# Mutating a nanobody against a Radical SAM domain

The target is the Radical SAM core domain of tRNA-2-methylthio-N(6)-dimethylallyladenosine synthase from Acinetobacter baumannii.

Target sequence: RVEGFKAFVSIMEGCSKYCSFCVVPYTRGEEVSRPLDDVLAEIAGLAEKGVREISLLGQNVNGYRGETFEGGICTFPELLRLVAEIPGIGRLRYTTSHPLEFSDELIQCYEDLPQMVSHLHLPVQSGSNDVLKAMKRNHTIDVYIDKIAKLRKIRPDMHLSSDFIIGFPGETDENFAETLQFIKDLDFDHSYSFVYSKRPGTPASDLPDTTPEHVKKERLAQVQQVIKQSSIE

Starting nanobody, numbered sequentially: QVKLEESGGGLVQAGRSLRLSCAASEHLSSSVLAGWFRQAPGKERESVAVIILSTDITSYADSVKGRFTISRDNAKKTLYLQMNSLKPEDTAVYYCAAPDRSFLRWKSWGQGTQVTVSS

Modelled complex:
Amino acid sequence: RVEGFKAFVSIMEGCSKYCSFCVVPYTRGEEVSRPLDDVLAEIAGLAEKGVREISLLGQNVNGYRGETFEGGICTFPELLRLVAEIPGIGRLRYTTSHPLEFSDELIQCYEDLPQMVSHLHLPVQSGSNDVLKAMKRNHTIDVYIDKIAKLRKIRPDMHLSSDFIIGFPGETDENFAETLQFIKDLDFDHSYSFVYSKRPGTPASDLPDTTPEHVKKERLAQVQQVIKQSSIE
Amino acid sequence: QVKLEESGGGLVQAGRSLRLSCAASEHLSSSVLAGWFRQAPGKERESVAVIILSTDITSYADSVKGRFTISRDNAKKTLYLQMNSLKPEDTAVYYCAAPDRSFLRWKSWGQGTQVTVSS
């Protein structure tokens, strides 16, 4: 980190991903991307004031589709490539992403842009395809693993973090074992894990939740121990 | 496709000034941004200055801040880099560039103009 300032720049609001546990699409609305010129002007102004690290913010920044001055559309990988050429910006990161839009173009940015930091927070939520389907995440574990493998080939020193929801309705002992093994196999670092909490107004709030609370807490403890062990190693 | 041609380089003594020009085959204001870049022998190309064409907001590398000024003249389809108080470390081939309209990528590189600053 350069001695100086980092800044957070919002590039979008809302989320068009309707995961069964998430309230964001229902409370903040559909995705709205800031115009490209506004984002670039803000970052250039920050760089002039001595900012050297930019964190791009949004509920799903991978889905950025900013309107250009000429009426075209700028995608998130294209935005990164433009921002990387603003003088003085030495580090680029983003905080919220979805595996669905973690494209080959975005992965290529990690090879092409030295400014991209070697840490990625890419929420997977569960290591079980059954649980992912119930969550309406719209991807499989195999797709997630393939994307991470491509990224780590480019950046062998990549630190990966995620969120994990434990005890989601319908999660079986076998599903949980799959998640635990998945975490070991991918070597997650500094991830967040939580027992599922029912959110009124979400589709998941209507699902039968038959797992006893003490089982959920035991599962959480196991996940936290595996994540802690991976971080030490 | 925008064609770009740099000019105004040369050999100068440290402390002196040069003004680089970049002539564009098409109107620069139809691009999102434009910039000047440089590449010294054995080093990677680096961004020197950029201008956001819709707002005229500019940004400069720390090594040139206060000494270099990027500007443009839309009527002449020209981008400029005024380089004051030149140092031997500024010796490089200087390029202007603008993103390709269709893909918003830095593809429209000129051939460059050599700037050599002698001590």

All structures and outcomes here are computed predictions, not measurements.

## Step 1: p.Phe103Tyr

In the binder's CDR3, Phe103 only grazes target Glu78. In the model, p.Phe103Tyr renders the binder less sticky toward the target. Tyrosine packs against Glu78, so the contacts do not explain the loss. The starting design remains the parent.

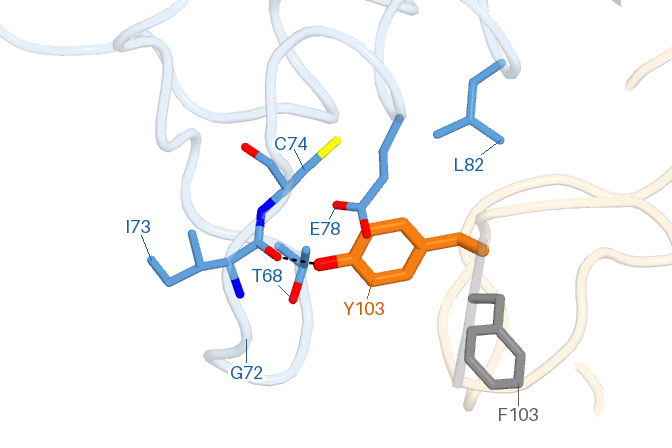
Here p.Phe103Tyr appears near target Glu78 and Leu82, with the old binder laid onto the new pose (old side chain gray, new orange, target residues blue). Each close-up shows one of several predicted models, with close polar atoms joined by dashes; the text goes by what most predictions agree on, which may be fewer bonds.

## Step 2: p.Val32Lys + p.Ile52Phe + p.Ile57Leu + p.Thr58Arg

Val32 in CDR1 rests on target Leu36 and Leu40. In CDR2, Ile52 meets target Leu40 and Ala44, Ile57 meets Ala41, and Thr58 brushes Ala44 and Glu48. The predicted verdict is a far worse binder, and the parent stays. No reliable pose emerges, but a charge and a bulky ring may fit this nonpolar patch poorly.

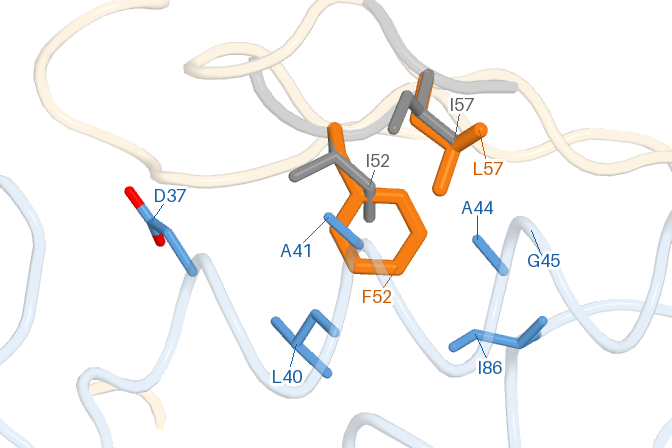
The mutations p.Ile52Phe + p.Ile57Leu, laid onto the parent's pose, near target Leu40, Ala41 and Ala44.

## Step 3: p.Ser59Ala

Ser59 in CDR2 lies against target Ala44 and Glu48 and hydrogen-bonds to the backbone of Pro87. The p.Ser59Ala variant is predicted to perform better than the parent, and replaces it. Alanine keeps the packing without the hydrogen bond, while binder Phe103 settles onto target Glu78. Perhaps that bond does not repay the cost of taking serine's hydroxyl out of water.

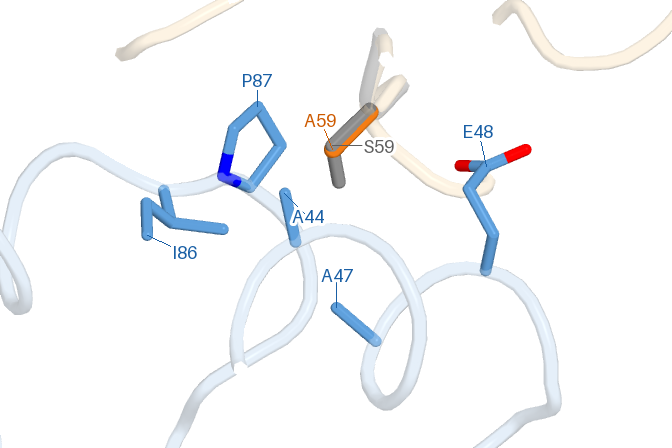
The p.Ser59Ala site with target Ala44, Glu48 and Pro87.

## Step 4: p.Ser30Asn

Ser30 in CDR1 skims target Phe69 and Glu70. Were the binder to take on p.Ser30Asn, the expected result would be no real change in binding. Asparagine stays just as peripheral, which may explain the indifference, although binder Val50 loses contact with target Ile86. The mutation is not kept.

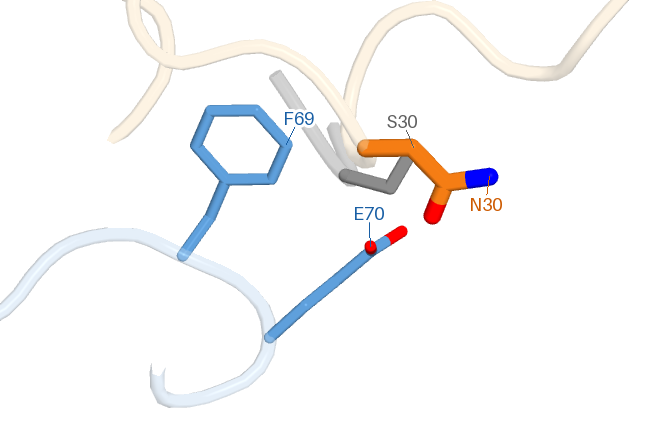
The p.Ser30Asn site with target Phe69 and Glu70.

## Step 5: p.Leu33Thr + p.Ile52Leu

Leu33 in CDR1 touches target Leu40 and Leu82, and binder Ile52 also leans on Leu40. This variant is predicted to engage the target far less strongly than the parent does, and is dropped. Its pose is uncertain. A smaller, polar threonine, a differently branched leucine or both could disturb the packing around Leu40.

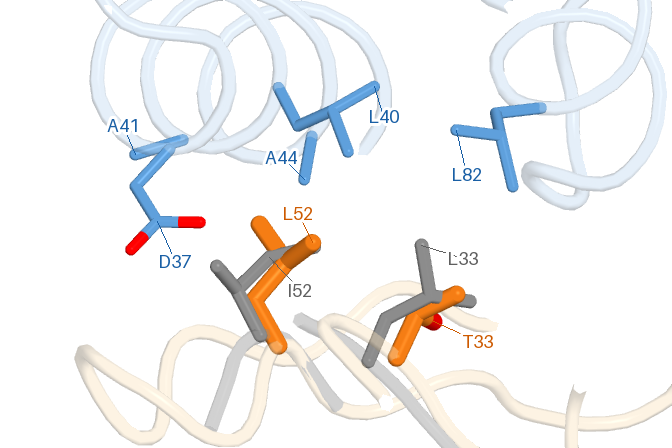
The mutations p.Leu33Thr + p.Ile52Leu near target Leu40 and Leu82.

## Step 6: p.Ser29Asp + p.Val32Trp + p.Ala59Val + p.Leu104Pro

Ser29 in CDR1 has no steady partner. Binder Val32 touches target Leu36, Ala59 meets target Ala44 and Glu48, and Leu104 in CDR3 grazes target Glu78. The set is worth a look because it impairs predicted binding, leaving the parent in place.

Tryptophan reaches target Thr68, valine adds Ile86 and Pro87, and proline rests on Glu78. However, binder Asp29 sits near the like charge of target Glu70, and binder Phe103 loses target Thr68 and Glu78. Either cost might outweigh the added packing.

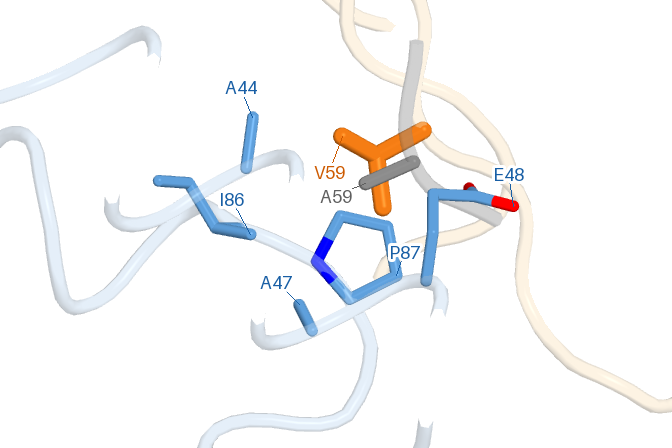
The p.Ala59Val site with target Ala44, Glu48, Ile86 and Pro87.

## Step 7: p.Leu33Ile + p.Pro99Ile

Binder Leu33 spans target Leu40 and Leu82, and Pro99 in CDR3 also touches Leu82. In the model, the pair renders the binder stickier, making this the new parent.

Ile33 keeps only Leu40, while Ile99 covers Leu82. Binder Thr55 and Leu104 gain target Ala41 and Cys74 respectively, and binder Arg101 moves its salt bridge from target Glu70 to Asp37. Binder Phe37 and Val50 let go of target Glu85 and Ile86. The benefit may lie in this wider resettling, and neither mutation can be credited alone.

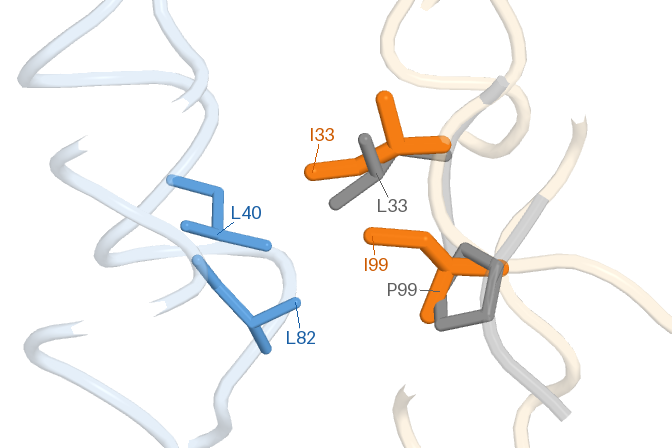
The mutations p.Leu33Ile + p.Pro99Ile with target Leu40 and Leu82.

## Step 8: p.Val32Ile + p.Val50Gly + p.Thr58Ser + p.Ala59Leu

In CDR2, Val50 and Ala59 both touch target Pro87, with Ala59 also meeting Glu48. Binder Val32 brushes target Leu36, Asp37 and Leu40, and binder Thr58 brushes Ala44 and Glu48. The prediction reads as a much worse binder, so the parent stays. There is no trustworthy pose, but glycine may leave a gap over Pro87 and leucine may crowd alanine's site.

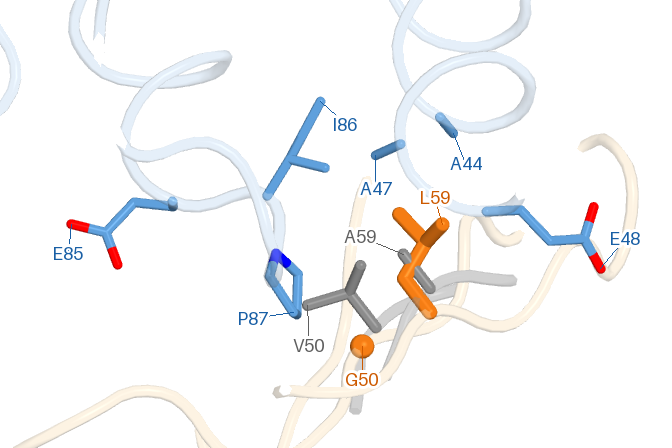
The mutations p.Val50Gly + p.Ala59Leu near target Glu48, Ile86 and Pro87.

## Step 9: p.Val32Leu + p.Ile99Thr

Binder Val32 lightly contacts target Leu36, Asp37 and Leu40, while Ile99 covers target Leu82. The variant performs far worse than the parent in the prediction and is discarded. The model cannot place it confidently. Threonine may be a poor partner for the greasy Leu82, though the larger residue at binder position 32 could also be responsible.

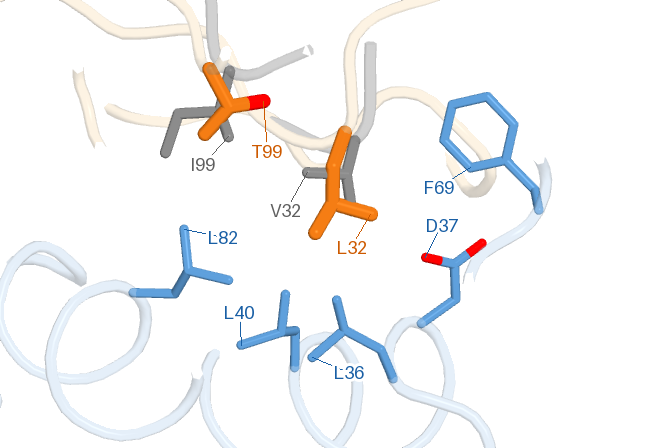
The mutations p.Val32Leu + p.Ile99Thr near target Leu36, Leu40 and Leu82.

## Step 10: p.Ala59Ser

Binder Ala59 sits against target Glu48 and Pro87. Were the binder to return to serine, the result would be a predicted loss of binding. Serine touches target Ala44 and restores the hydrogen bond to the Pro87 backbone. Alanine stays, having now come out ahead in two backgrounds, which suggests that this site prefers a small nonpolar group.

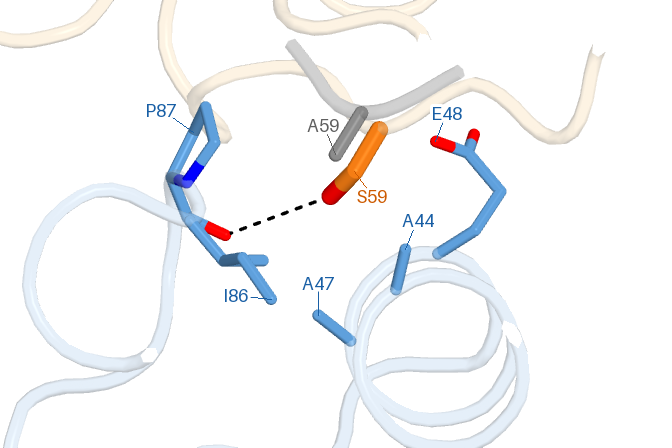
The p.Ala59Ser site with target Ala44, Glu48 and Pro87.

## Step 11: p.Ser102Gly + p.Leu104Tyr

In CDR3, Ser102 grazes target Phe69, and Leu104 nestles against target Thr68, Cys74 and Glu78. The variant is modelled as engaging the target far less strongly than the parent, which stays.

Tyrosine adds target Leu36 and Ile73, while glycine has no steady contact. Binder Arg101 swings from target Asp37 back to Glu70, and binder Ala59 loses target Glu48. The large ring may displace the loop, or glycine may loosen it.

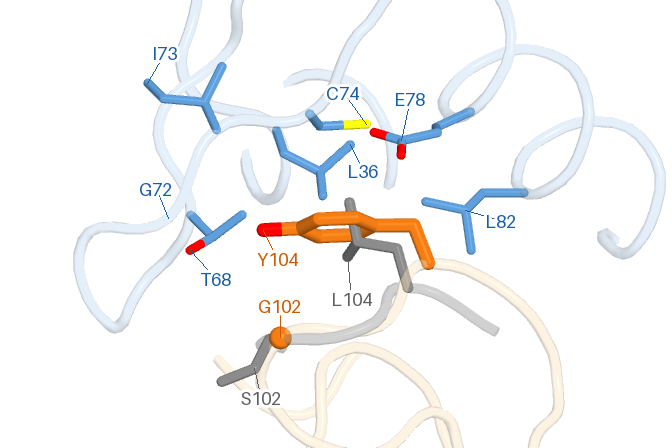
The mutations p.Ser102Gly + p.Leu104Tyr near target Leu36, Thr68, Ile73, Cys74 and Glu78.

## Step 12: p.Arg101Tyr

Arg101 in CDR3 forms a salt bridge with target Asp37 and a hydrogen bond to the Thr68 backbone. This mutation is worth a look because it hardly moves predicted binding. Tyrosine hydrogen-bonds to Asp37 and lies against target Asp37, Thr68, Phe69 and Glu70, apparently an even trade for the charge pair. The parent is unchanged.

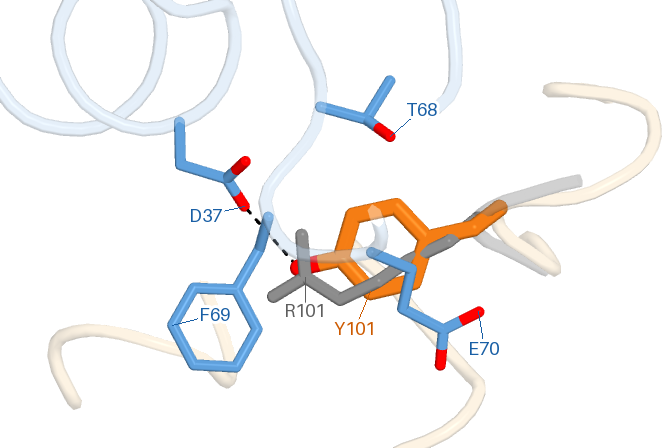
The p.Arg101Tyr site with target Asp37, Thr68, Phe69 and Glu70.

## Step 13: p.Val50Ile + p.Ile57Val + p.Arg101Tyr + p.Lys107Arg

Binder Val50 touches target Pro87, Ile57 covers target Ala41 and Ala44, and Arg101 holds target Asp37 and Thr68. Lys107 in CDR3 has no steady partner. Together the mutations render the binder stickier in the model, and all are carried forward.

Ile50 extends to target Ile86, Val57 keeps both alanines, Tyr101 repeats its step 12 contacts, and Arg107 remains unengaged. Since tyrosine alone is neutral, the extra packing by Ile50 is a plausible contributor, though no variant isolates it.

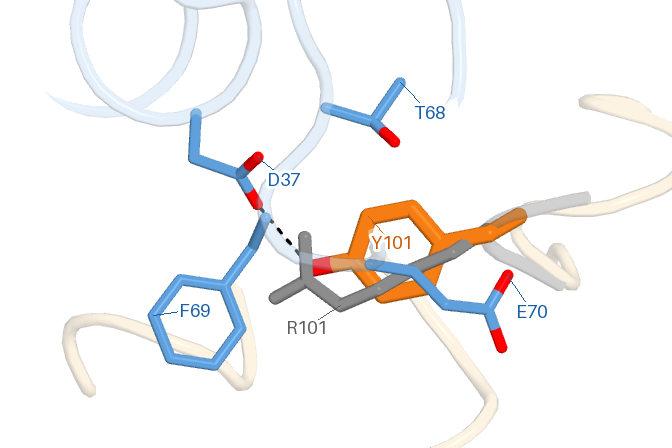
The p.Arg101Tyr site in this combination, with target Asp37, Thr68, Phe69 and Glu70.

## Step 14: p.Ser54Met + p.Val57Glu + p.Tyr101Glu + p.Trp106Asp

Ser54 in CDR2 and Tyr101 in CDR3 both hydrogen-bond to target Asp37 and touch Phe69. Binder Val57 covers target Ala41 and Ala44, and Trp106 in CDR3 packs against and hydrogen-bonds to target Glu85. The computed verdict is a far worse binder, and the set is dropped. No dependable pose is found. Three new carboxylates probably repel this acidic surface, and several hydrogen-bond donors are gone.

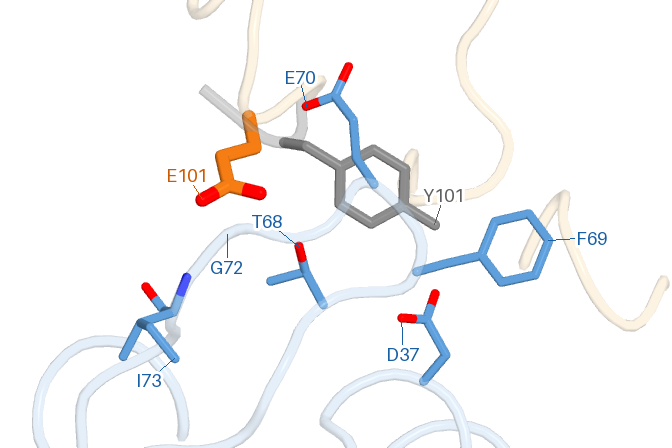
The p.Tyr101Glu mutation, laid onto the parent's pose, near target Asp37, Phe69 and Glu70.

## Step 15: p.Val32Phe + p.Ile52Val + p.Ser54Ile + p.Val57Gly

Binder Val32 skims target Leu36, Asp37 and Leu40. In CDR2, Ile52 meets target Leu40, Ser54 holds Asp37 and Phe69, and Val57 covers Ala41 and Ala44. The variant is predicted to perform worse than the parent, which stays.

Phe32 and Ile54 find no steady partner, Val52 moves to target Ala41, and Gly57 only brushes target Glu48. The pose shifts, bringing framework Phe37 and Ser47 onto the target's Glu85 to Pro87 stretch. Binder Thr55 loses target Ala41, and binder Ala59 and Tyr60 lose Glu48. Weakened CDR2 anchoring may let the binder slide.

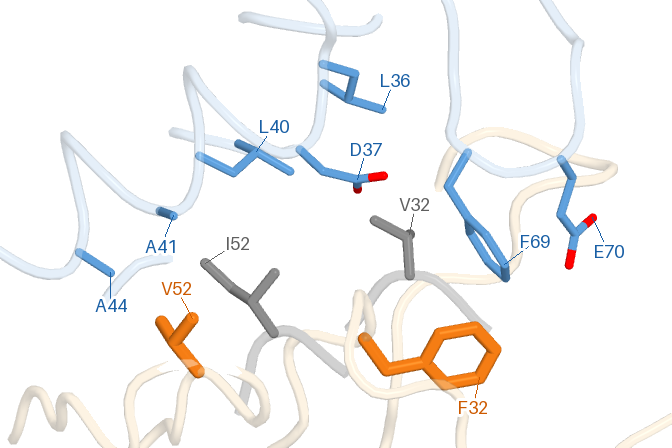
The mutations p.Val32Phe + p.Ile52Val near target Leu36, Leu40 and Ala41.

## The final design

The best design comes from step 13 and is predicted to bind far better than the start. It carries p.Leu33Ile + p.Val50Ile + p.Ile57Val + p.Ser59Ala + p.Pro99Ile + p.Arg101Tyr + p.Lys107Arg.

Final sequence: QVKLEESGGGLVQAGRSLRLSCAASEHLSSSVIAGWFRQAPGKERESVAIIILSTDVTAYADSVKGRFTISRDNAKKTLYLQMNSLKPEDTAVYYCAAIDYSFLRWRSWGQGTQVTVSS

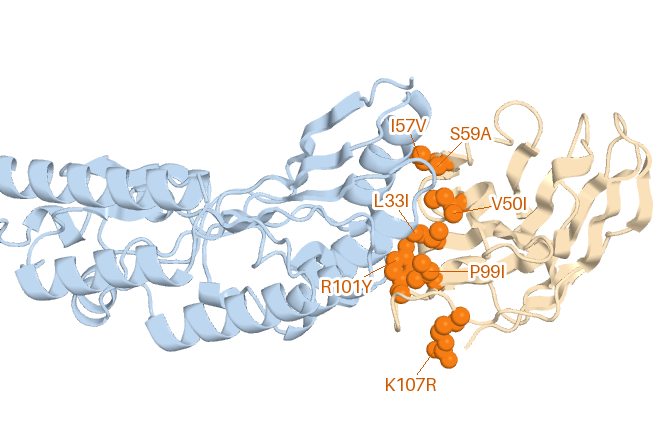
The whole final complex, with the target pale blue, the binder pale orange and side chains that differ from the start as orange spheres.

## What this target wants from a binder

The predictions favor an aliphatic center. Binder Ile33 and Ile52 cover target Leu40, Ile99 covers Leu82, Ile50 covers Ile86 and Pro87, and Val57 covers Ala41 and Ala44. The clearest single preference is alanine over serine at binder position 59.

Around that center, the favored design offers hydrogen-bond donors to the target's acids: binder Ser54 and Tyr101 to Asp37, Trp106 to Glu85, and the Tyr60 backbone to Glu48. Arginine serves about as well at position 101. Framework Asp62 and Lys65 form salt bridges with target Arg52 and Glu48, and binder Leu104 rests on target Cys74 and Glu78.

The predictions disfavor tyrosine at binder position 103. Less certainly, because these mutations come in groups, they argue against new acids facing the target's acids, threonine or glycine in the aliphatic center, and extra bulk at binder positions 32, 59 and 104. Additional contacts alone do not guarantee better predicted binding.